Client: A loop tryptophan stands out at this site on the target, an mRNA-degrading endonuclease from Micromonosporaceae and the toxin of a MazEF toxin-antitoxin module.

The target reads: MMTSSPVVQGGIYWVTDTDISLPPNHDRKTHPRRPVVVLTGPDTNSHAGWRFVLVAPISSESTRKTVYCVKLSAGEGNVASKCWVRVPAVQPLMKDQLTDMIGILPAQRLEEIQARLWQYLGLVDLDEPTQ

My starting minibinder, 94 residues long, reads: QSEREELLRVHSLILVLQMEQVEAAARAPPGETEEERRERERDVAHLRRNYDAAYRLFIEQLREEQPGKSEEEIVALLQAAYAEAVDSRRARRQ

Modelled complex:
């Protein structure tokens, strides 16, 4: 059964933890579910013929973060505690793998995550010239 | 329409990066113990499965958008997008 409800850009959703890759997978703490943030835009998210979205997983584990990870404080997007958006682990998921919504990130935080994604993909430089 | 073209380009870049992660994990470090090798091989298997799942979803999406194309034509479209993503990534990193 297909849902017609559009996925929200910047929305944070639960997914089954085994549906997501978060390296190192062999050493990952097991959870029944994991939060992810949706990065794809509303046109794609609402398109009935496009079955997947791009997500970045969220983790409380600080030892695997990189310069591209974005720290969230408790309460941002309704997350329960300090955590990191793991931009380098961006991956597609089918829209129907997203379950309950946790919250929605403010636009400024979503823009920060998108900028880090662009830098990680090599579409813009991290080392922008300083004035 | 153009947003979907941008999404396809971004997904192709993600496939390239996922394959780079598979390849990096597949390289054995010097002095690796047998236990470390088994752990690395499990990580490679997980990374490979994620790549394969993403690839399959991308193929399915192209098939639905291009219903008049054969399987070979769909694969060729993905290969072209992937090759363009590789070139774009290298040009950006120069």
């Amino acid at each position: 059964m297909m849902t017609s409800s559009p996925v929200v850009q910047g929305g944070i959703y639960w997914v089954t933890d085994t549906d997501i890759s978060l390296p190192p997978n062999h050493d990952r703490k097991t959870h029944p579910r994991r939060p992810v943030v949706v990065l794809t835009g509303p046109d794609t998210n609402s398109h009935a013929g496009w079955r997947f979205v791009l997500v970045a997983p969220i983790s409380s584990e600080s030892t695997r973060k990189t310069v591209y990870c974005v720290k969230l404080s408790a309460g941002e997007g309704n997350v329960a505690s300090k955590c990191w958006v793991r931009v380098p682990a961006v991956q597609p998921l089918m829209k129907d793998q997203l379950t309950d919504m946790i919250g929605i990130l403010p636009a400024q935080r979503l823009e920060e995550i998108q900028a880090r994604l662009w830098q990680y993909l090599g579409l813009v430089d991290l080392d922008e010239p300083t004035q | 329409q153009s947003e979907r073209e941008e999404l396809l380009r971004v997904h192709s870049l993600i496939l390239v990066l996922q394959m780079e992660q598979v390849e990096a994990a597949a390289r054995a470090p010097p002095g690796e113990t047998e236990e470390e090798r088994r752990e690395r091989e499990r990580d490679v298997a997980h990374l490979r499965r994620n790549y394969d799942a993403a690839y399959r979803l991308f193929i399915e999406q192209l098939r639905e958008e291009q219903p008049g194309k054969s399987e070979e034509e769909i694969v060729a479209l993905l290969q072209a997008a992937y090759a363009e993503a590789v070139d774009s990534r290298r040009a950006r990193r120069q």

Consultant: Every structure and outcome I describe is computed, and none is confirmed by experiment. The starting design has no reliable placement on the target.

Client: Where does the H11L mutant stand against that start?

Consultant: Far ahead in predicted binding, so it becomes the incumbent. The binder now settles into place, with L11 on its first helix against target F52 and P92. That nonpolar patch probably suits leucine better than polar histidine.

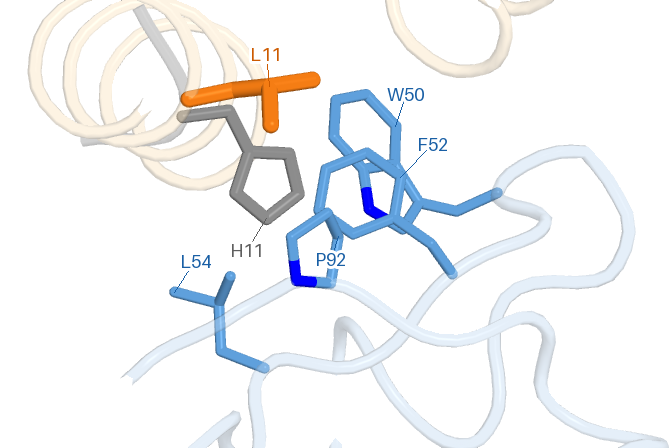
H11L near target W50, F52, L54 and P92, with the old side chain gray, the new one orange and target residues blue. Each close-up shows one of several predicted models, with close polar atoms joined by dashes; the text counts only contacts that most of the models share.

Client: Is R4Q a poorer binder than the incumbent?

Consultant: Yes, it is predicted to be poorer and is dropped. On the first helix, R4 touches target H47 and W50 and hydrogen-bonds to H47, while glutamine keeps only W50. Losing H47 may be the cost, though contacts elsewhere also change.

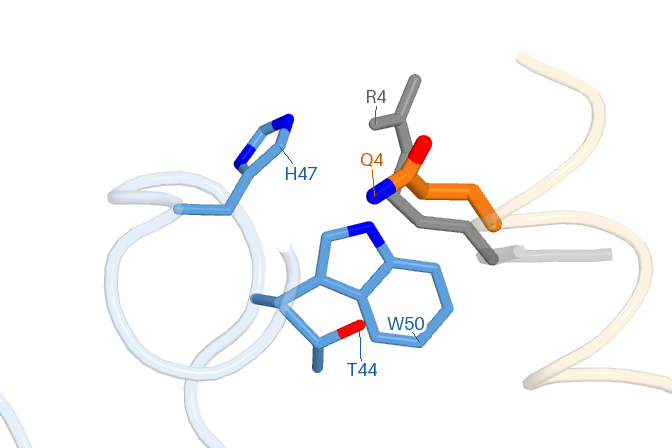
R4Q beside target T44, H47 and W50.

Client: Is it fair to say R49K+E60P outperforms the incumbent?

Consultant: No, it is expected to underperform badly. On the second helix, R49 has no stable target contact and E60 only grazes target R51, yet the mutant cannot be placed reliably. Proline may disrupt the helix, but neither swap is tested alone.

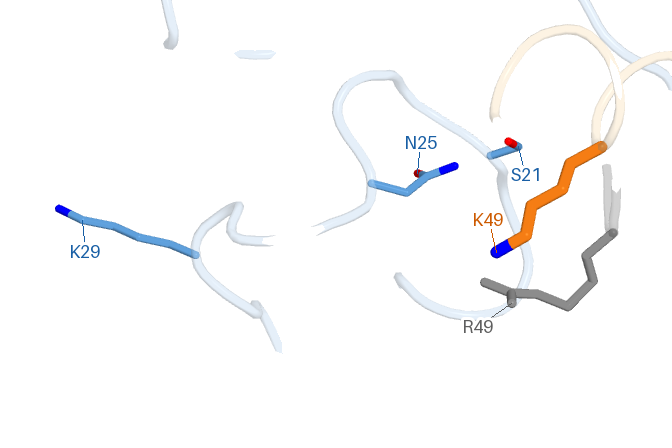
R49K with target S21, N25 and K29.

Client: After L7Y+L57I, how well does the design bind?

Consultant: Far better, by prediction, and both swaps carry forward. On the first helix, Y7 keeps leucine's contacts with target T40, T44 and L54, loses W50, and hydrogen-bonds to the G41 backbone, which a leucine side chain cannot do. On the second, I57 adds target L93 to F52, P92 and M94, perhaps through its different branching. Either swap could drive the gain.

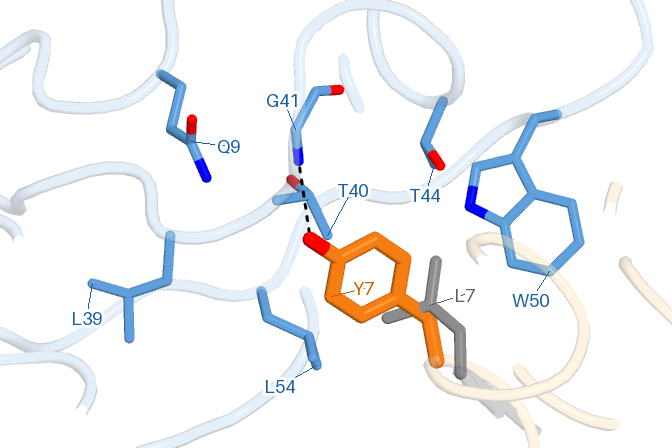
L7Y among target T40, G41, T44, W50 and L54.

Client: Where does A28P stand?

Consultant: Level in modelled binding, so the incumbent stays. Neither alanine nor proline makes lasting target contact from this binder loop, which probably explains the tie.

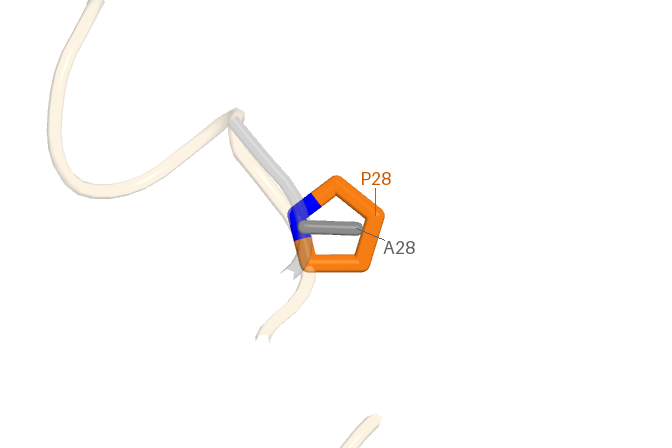
A28P, with no target residue near enough to draw.

Client: Is L17V+A54S a poorer binder?

Consultant: No, it is computed to be equivalent, and is not adopted. Position 17 on the first helix still meets target Y120, and position 54 on the second still meets target P92. Both contacts seem to tolerate these modest changes.

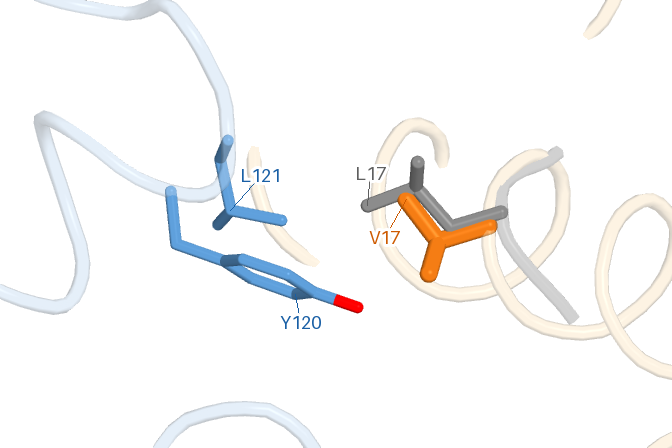
L17V beside target Y120 and L121.

Client: Does V10A+H46Y+E64Q outperform the incumbent?

Consultant: No, predicted performance is on par, so nothing carries forward. On the first helix, the smaller A10 keeps target W118 but gives up L54 and L121. On the second, positions 46 and 64 still touch target N25 and R51, respectively.

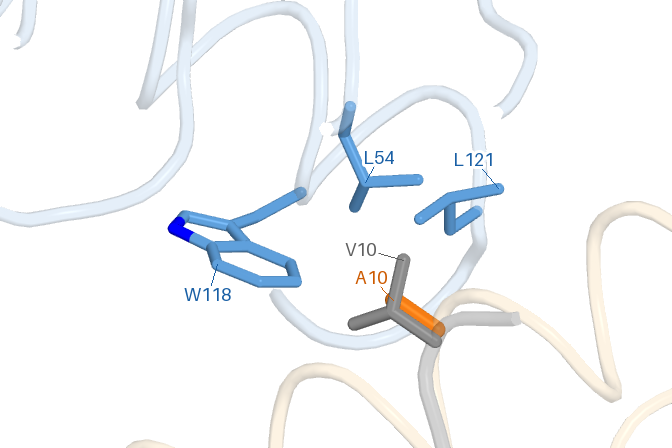
V10A near target L54, W118 and L121.

Client: How well does the design bind after E3N+L17F?

Consultant: Far less well, the prediction says, with no dependable placement. In the incumbent's first helix, E3 hydrogen-bonds to target T44, despite the like charge of target D43 nearby, and L17 rests on target Y120. Asparagine may be too short or phenylalanine too bulky; their effects cannot be separated.

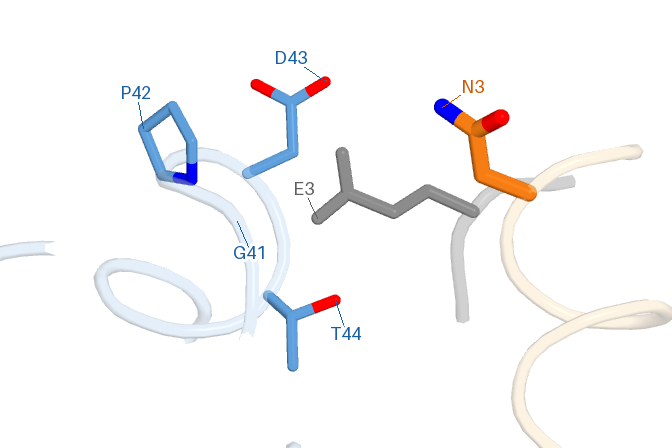
E3N beside target G41, P42, D43 and T44.

Client: Where does R4Q+E6F+A53R stand?

Consultant: Ahead in predicted binding, making it the incumbent. On the first helix, E6 only brushes target W118, whereas F6 lies against W118 and L123, nonpolar partners suited to an aromatic ring. Q4 keeps target W50 but loses T44 and H47. On the second helix, R53 grazes target T18, D19 and I20, where alanine makes no lasting contact. F6 is a plausible contributor but is not isolated, and R4Q, unfavorable alone earlier, may just be carried along.

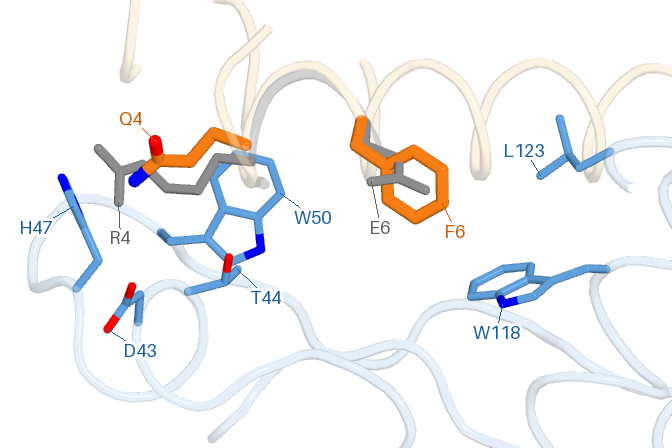
R4Q+E6F with target T44, H47, W50, W118 and L123.

Client: Is V10L a poorer binder than this incumbent?

Consultant: No, it is modelled as equivalent and is left behind. The longer leucine keeps target L54 and reaches W118, but binder F6 loses target L123 and binder Y7 loses target L54. The gains and losses may cancel.

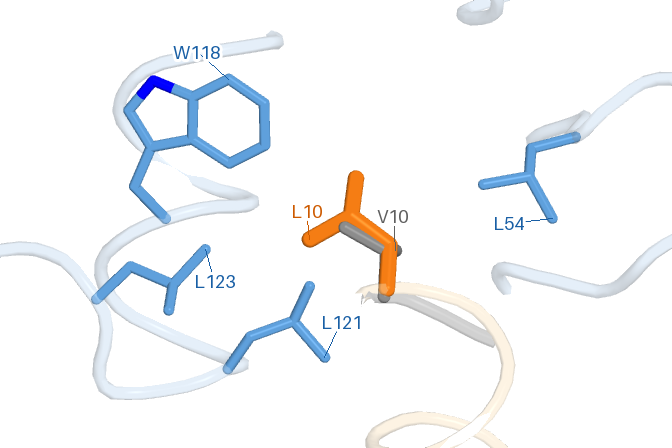
V10L among target L54, W118, L121 and L123.

Client: Would you say Q4V+L17S+N50Y outperforms the incumbent?

Consultant: No, it is predicted to underperform by a wide margin. Binder V4 loses target W50, while S17 keeps target Y120 and adds a hydrogen bond to it. On the second helix, Y50 keeps target S21, adds I20 and hydrogen-bonds to the T18 and I20 backbones. The whole binder also shifts, so the new bonds may belong to a poorer overall fit. The contacts alone do not explain so large a drop.

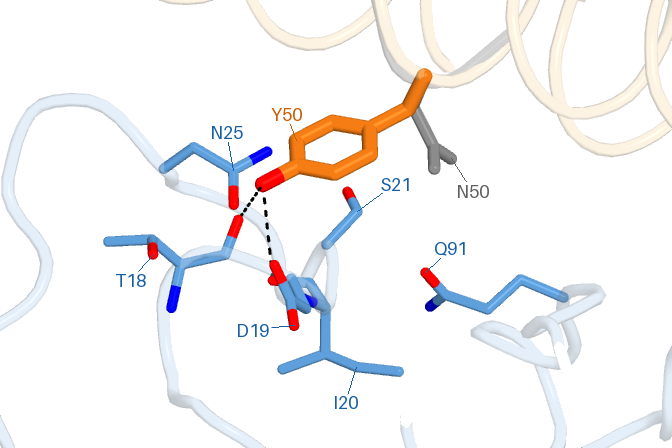
Binder N50Y near target T18, D19, I20 and S21.

Client: After V10L+H46D, how well does it bind?

Consultant: About as well as before, by prediction, so the incumbent holds. L10 repeats its trade, gaining target W118 as binder F6 and Y7 lose contacts. D46 touches target N25 just as histidine does.

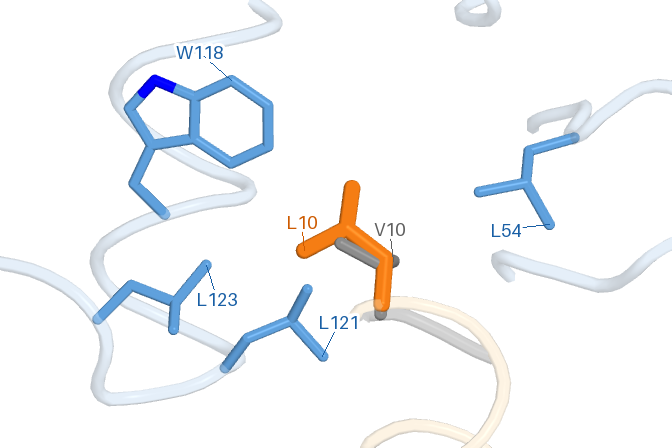
V10L beside target L54, W118, L121 and L123.

Client: Where does L11K stand?

Consultant: Far behind in expected binding, with no reliable placement left. Leucine covers target F52 and P92, and lysine would bring a charge onto that nonpolar surface. Together with the starting histidine, this suggests that position 11 needs a hydrophobic side chain.

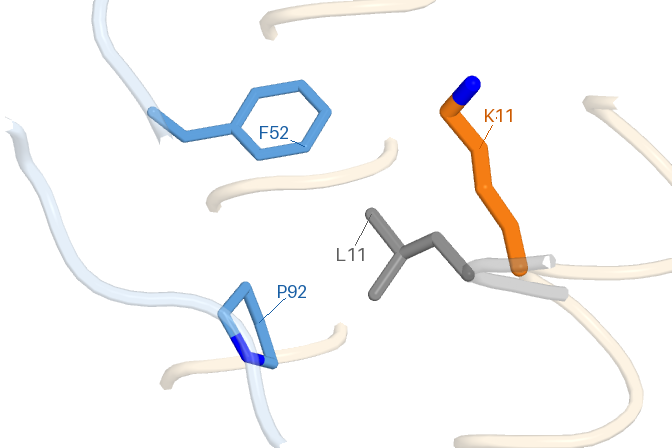
L11K with target F52 and P92.

Client: Is H46D+E64V a poorer binder?

Consultant: No, it is predicted to be equivalent, and is not kept. D46 leaves target N25 and only skims S21. V64 touches target G49 and R51 but cannot form glutamate's salt bridge with R51, so that charge pair appears dispensable here.

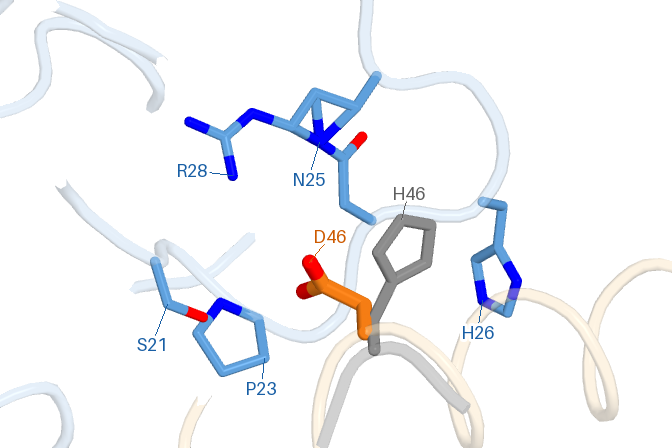
H46D near target S21, P23, N25 and H26.

Client: Does L17V+Q18F+H46D outperform the incumbent?

Consultant: No, computed binding is on par, and the incumbent remains. V17 keeps target Y120, and neighboring F18 leans on target Q91, where glutamine only brushes V90 and Q91. D46 hydrogen-bonds to the backbone of target N25 and H26, but the binder's D43 loses its own bond to that H26 backbone, possibly offsetting the gain.

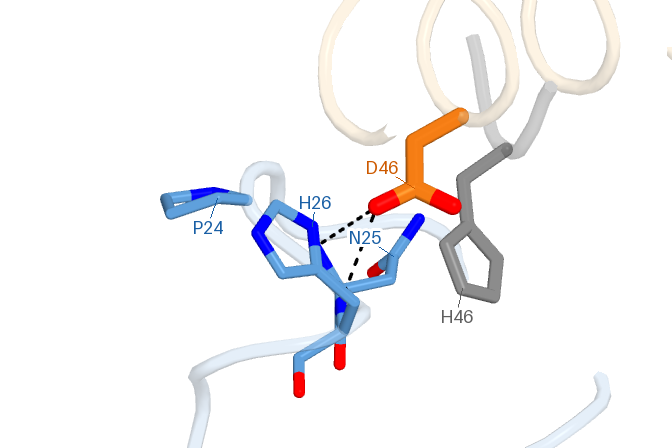
H46D beside target P24, N25 and H26.

Client: How well does it bind after F6L+I57G+E65Y?

Consultant: Far less well, according to the prediction, and its placement becomes uncertain. In the incumbent, F6 meets target W118 and L123, I57 covers target F52, P92, L93 and M94, and second-helix E65 hardly reaches target W50. Glycine removes a well-packed side chain and tends to destabilize helices, making I57G the likeliest cause, though the other swaps may share the blame.

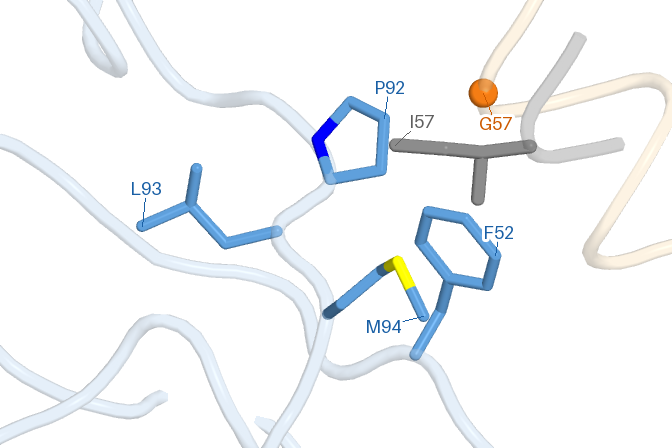
I57G with target F52, P92, L93 and M94.

Client: Which design comes out best overall?

Consultant: The one carrying R4Q+E6F+L7Y+H11L+A53R+L57I. It is predicted to bind far better than the start, with a confidently modelled interface.

Its sequence is: QSEQEFYLRVLSLILVLQMEQVEAAARAPPGETEEERRERERDVAHLRRNYDRAYRIFIEQLREEQPGKSEEEIVALLQAAYAEAVDSRRARRQ

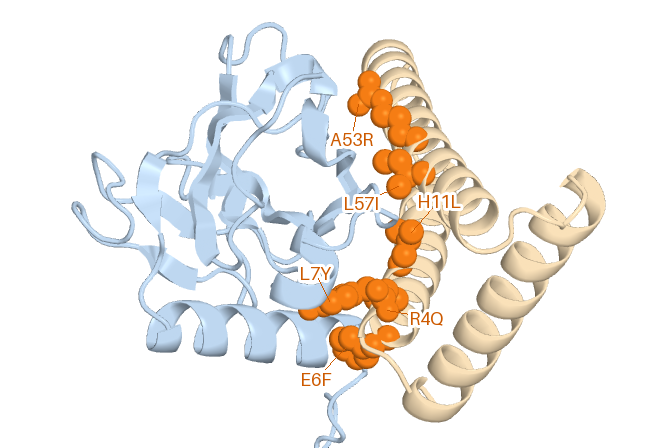
The final complex, with the target pale blue, the binder pale orange and side chains that differ from the start as orange spheres.

Client: So what does this target want from a binder?

Consultant: The predictions favor two helices bringing nonpolar side chains onto target F52 and P92. Leucine at binder position 11 has the clearest support. Other favored residues arrive in combinations: I57 on the same patch, Y7 for packing plus a hydrogen bond to the target G41 backbone, and aromatic F6 against target W118 and L123.

Binder positions 10, 46 and 64 tolerate the swaps tried, and extra contacts there bring no clear predicted gain. Position 17 accepts leucine or valine against target Y120, and keeping E3 beside target T44 looks prudent. The predictions argue against histidine or lysine at position 11 and, less directly, against glycine at 57 or proline within the second helix.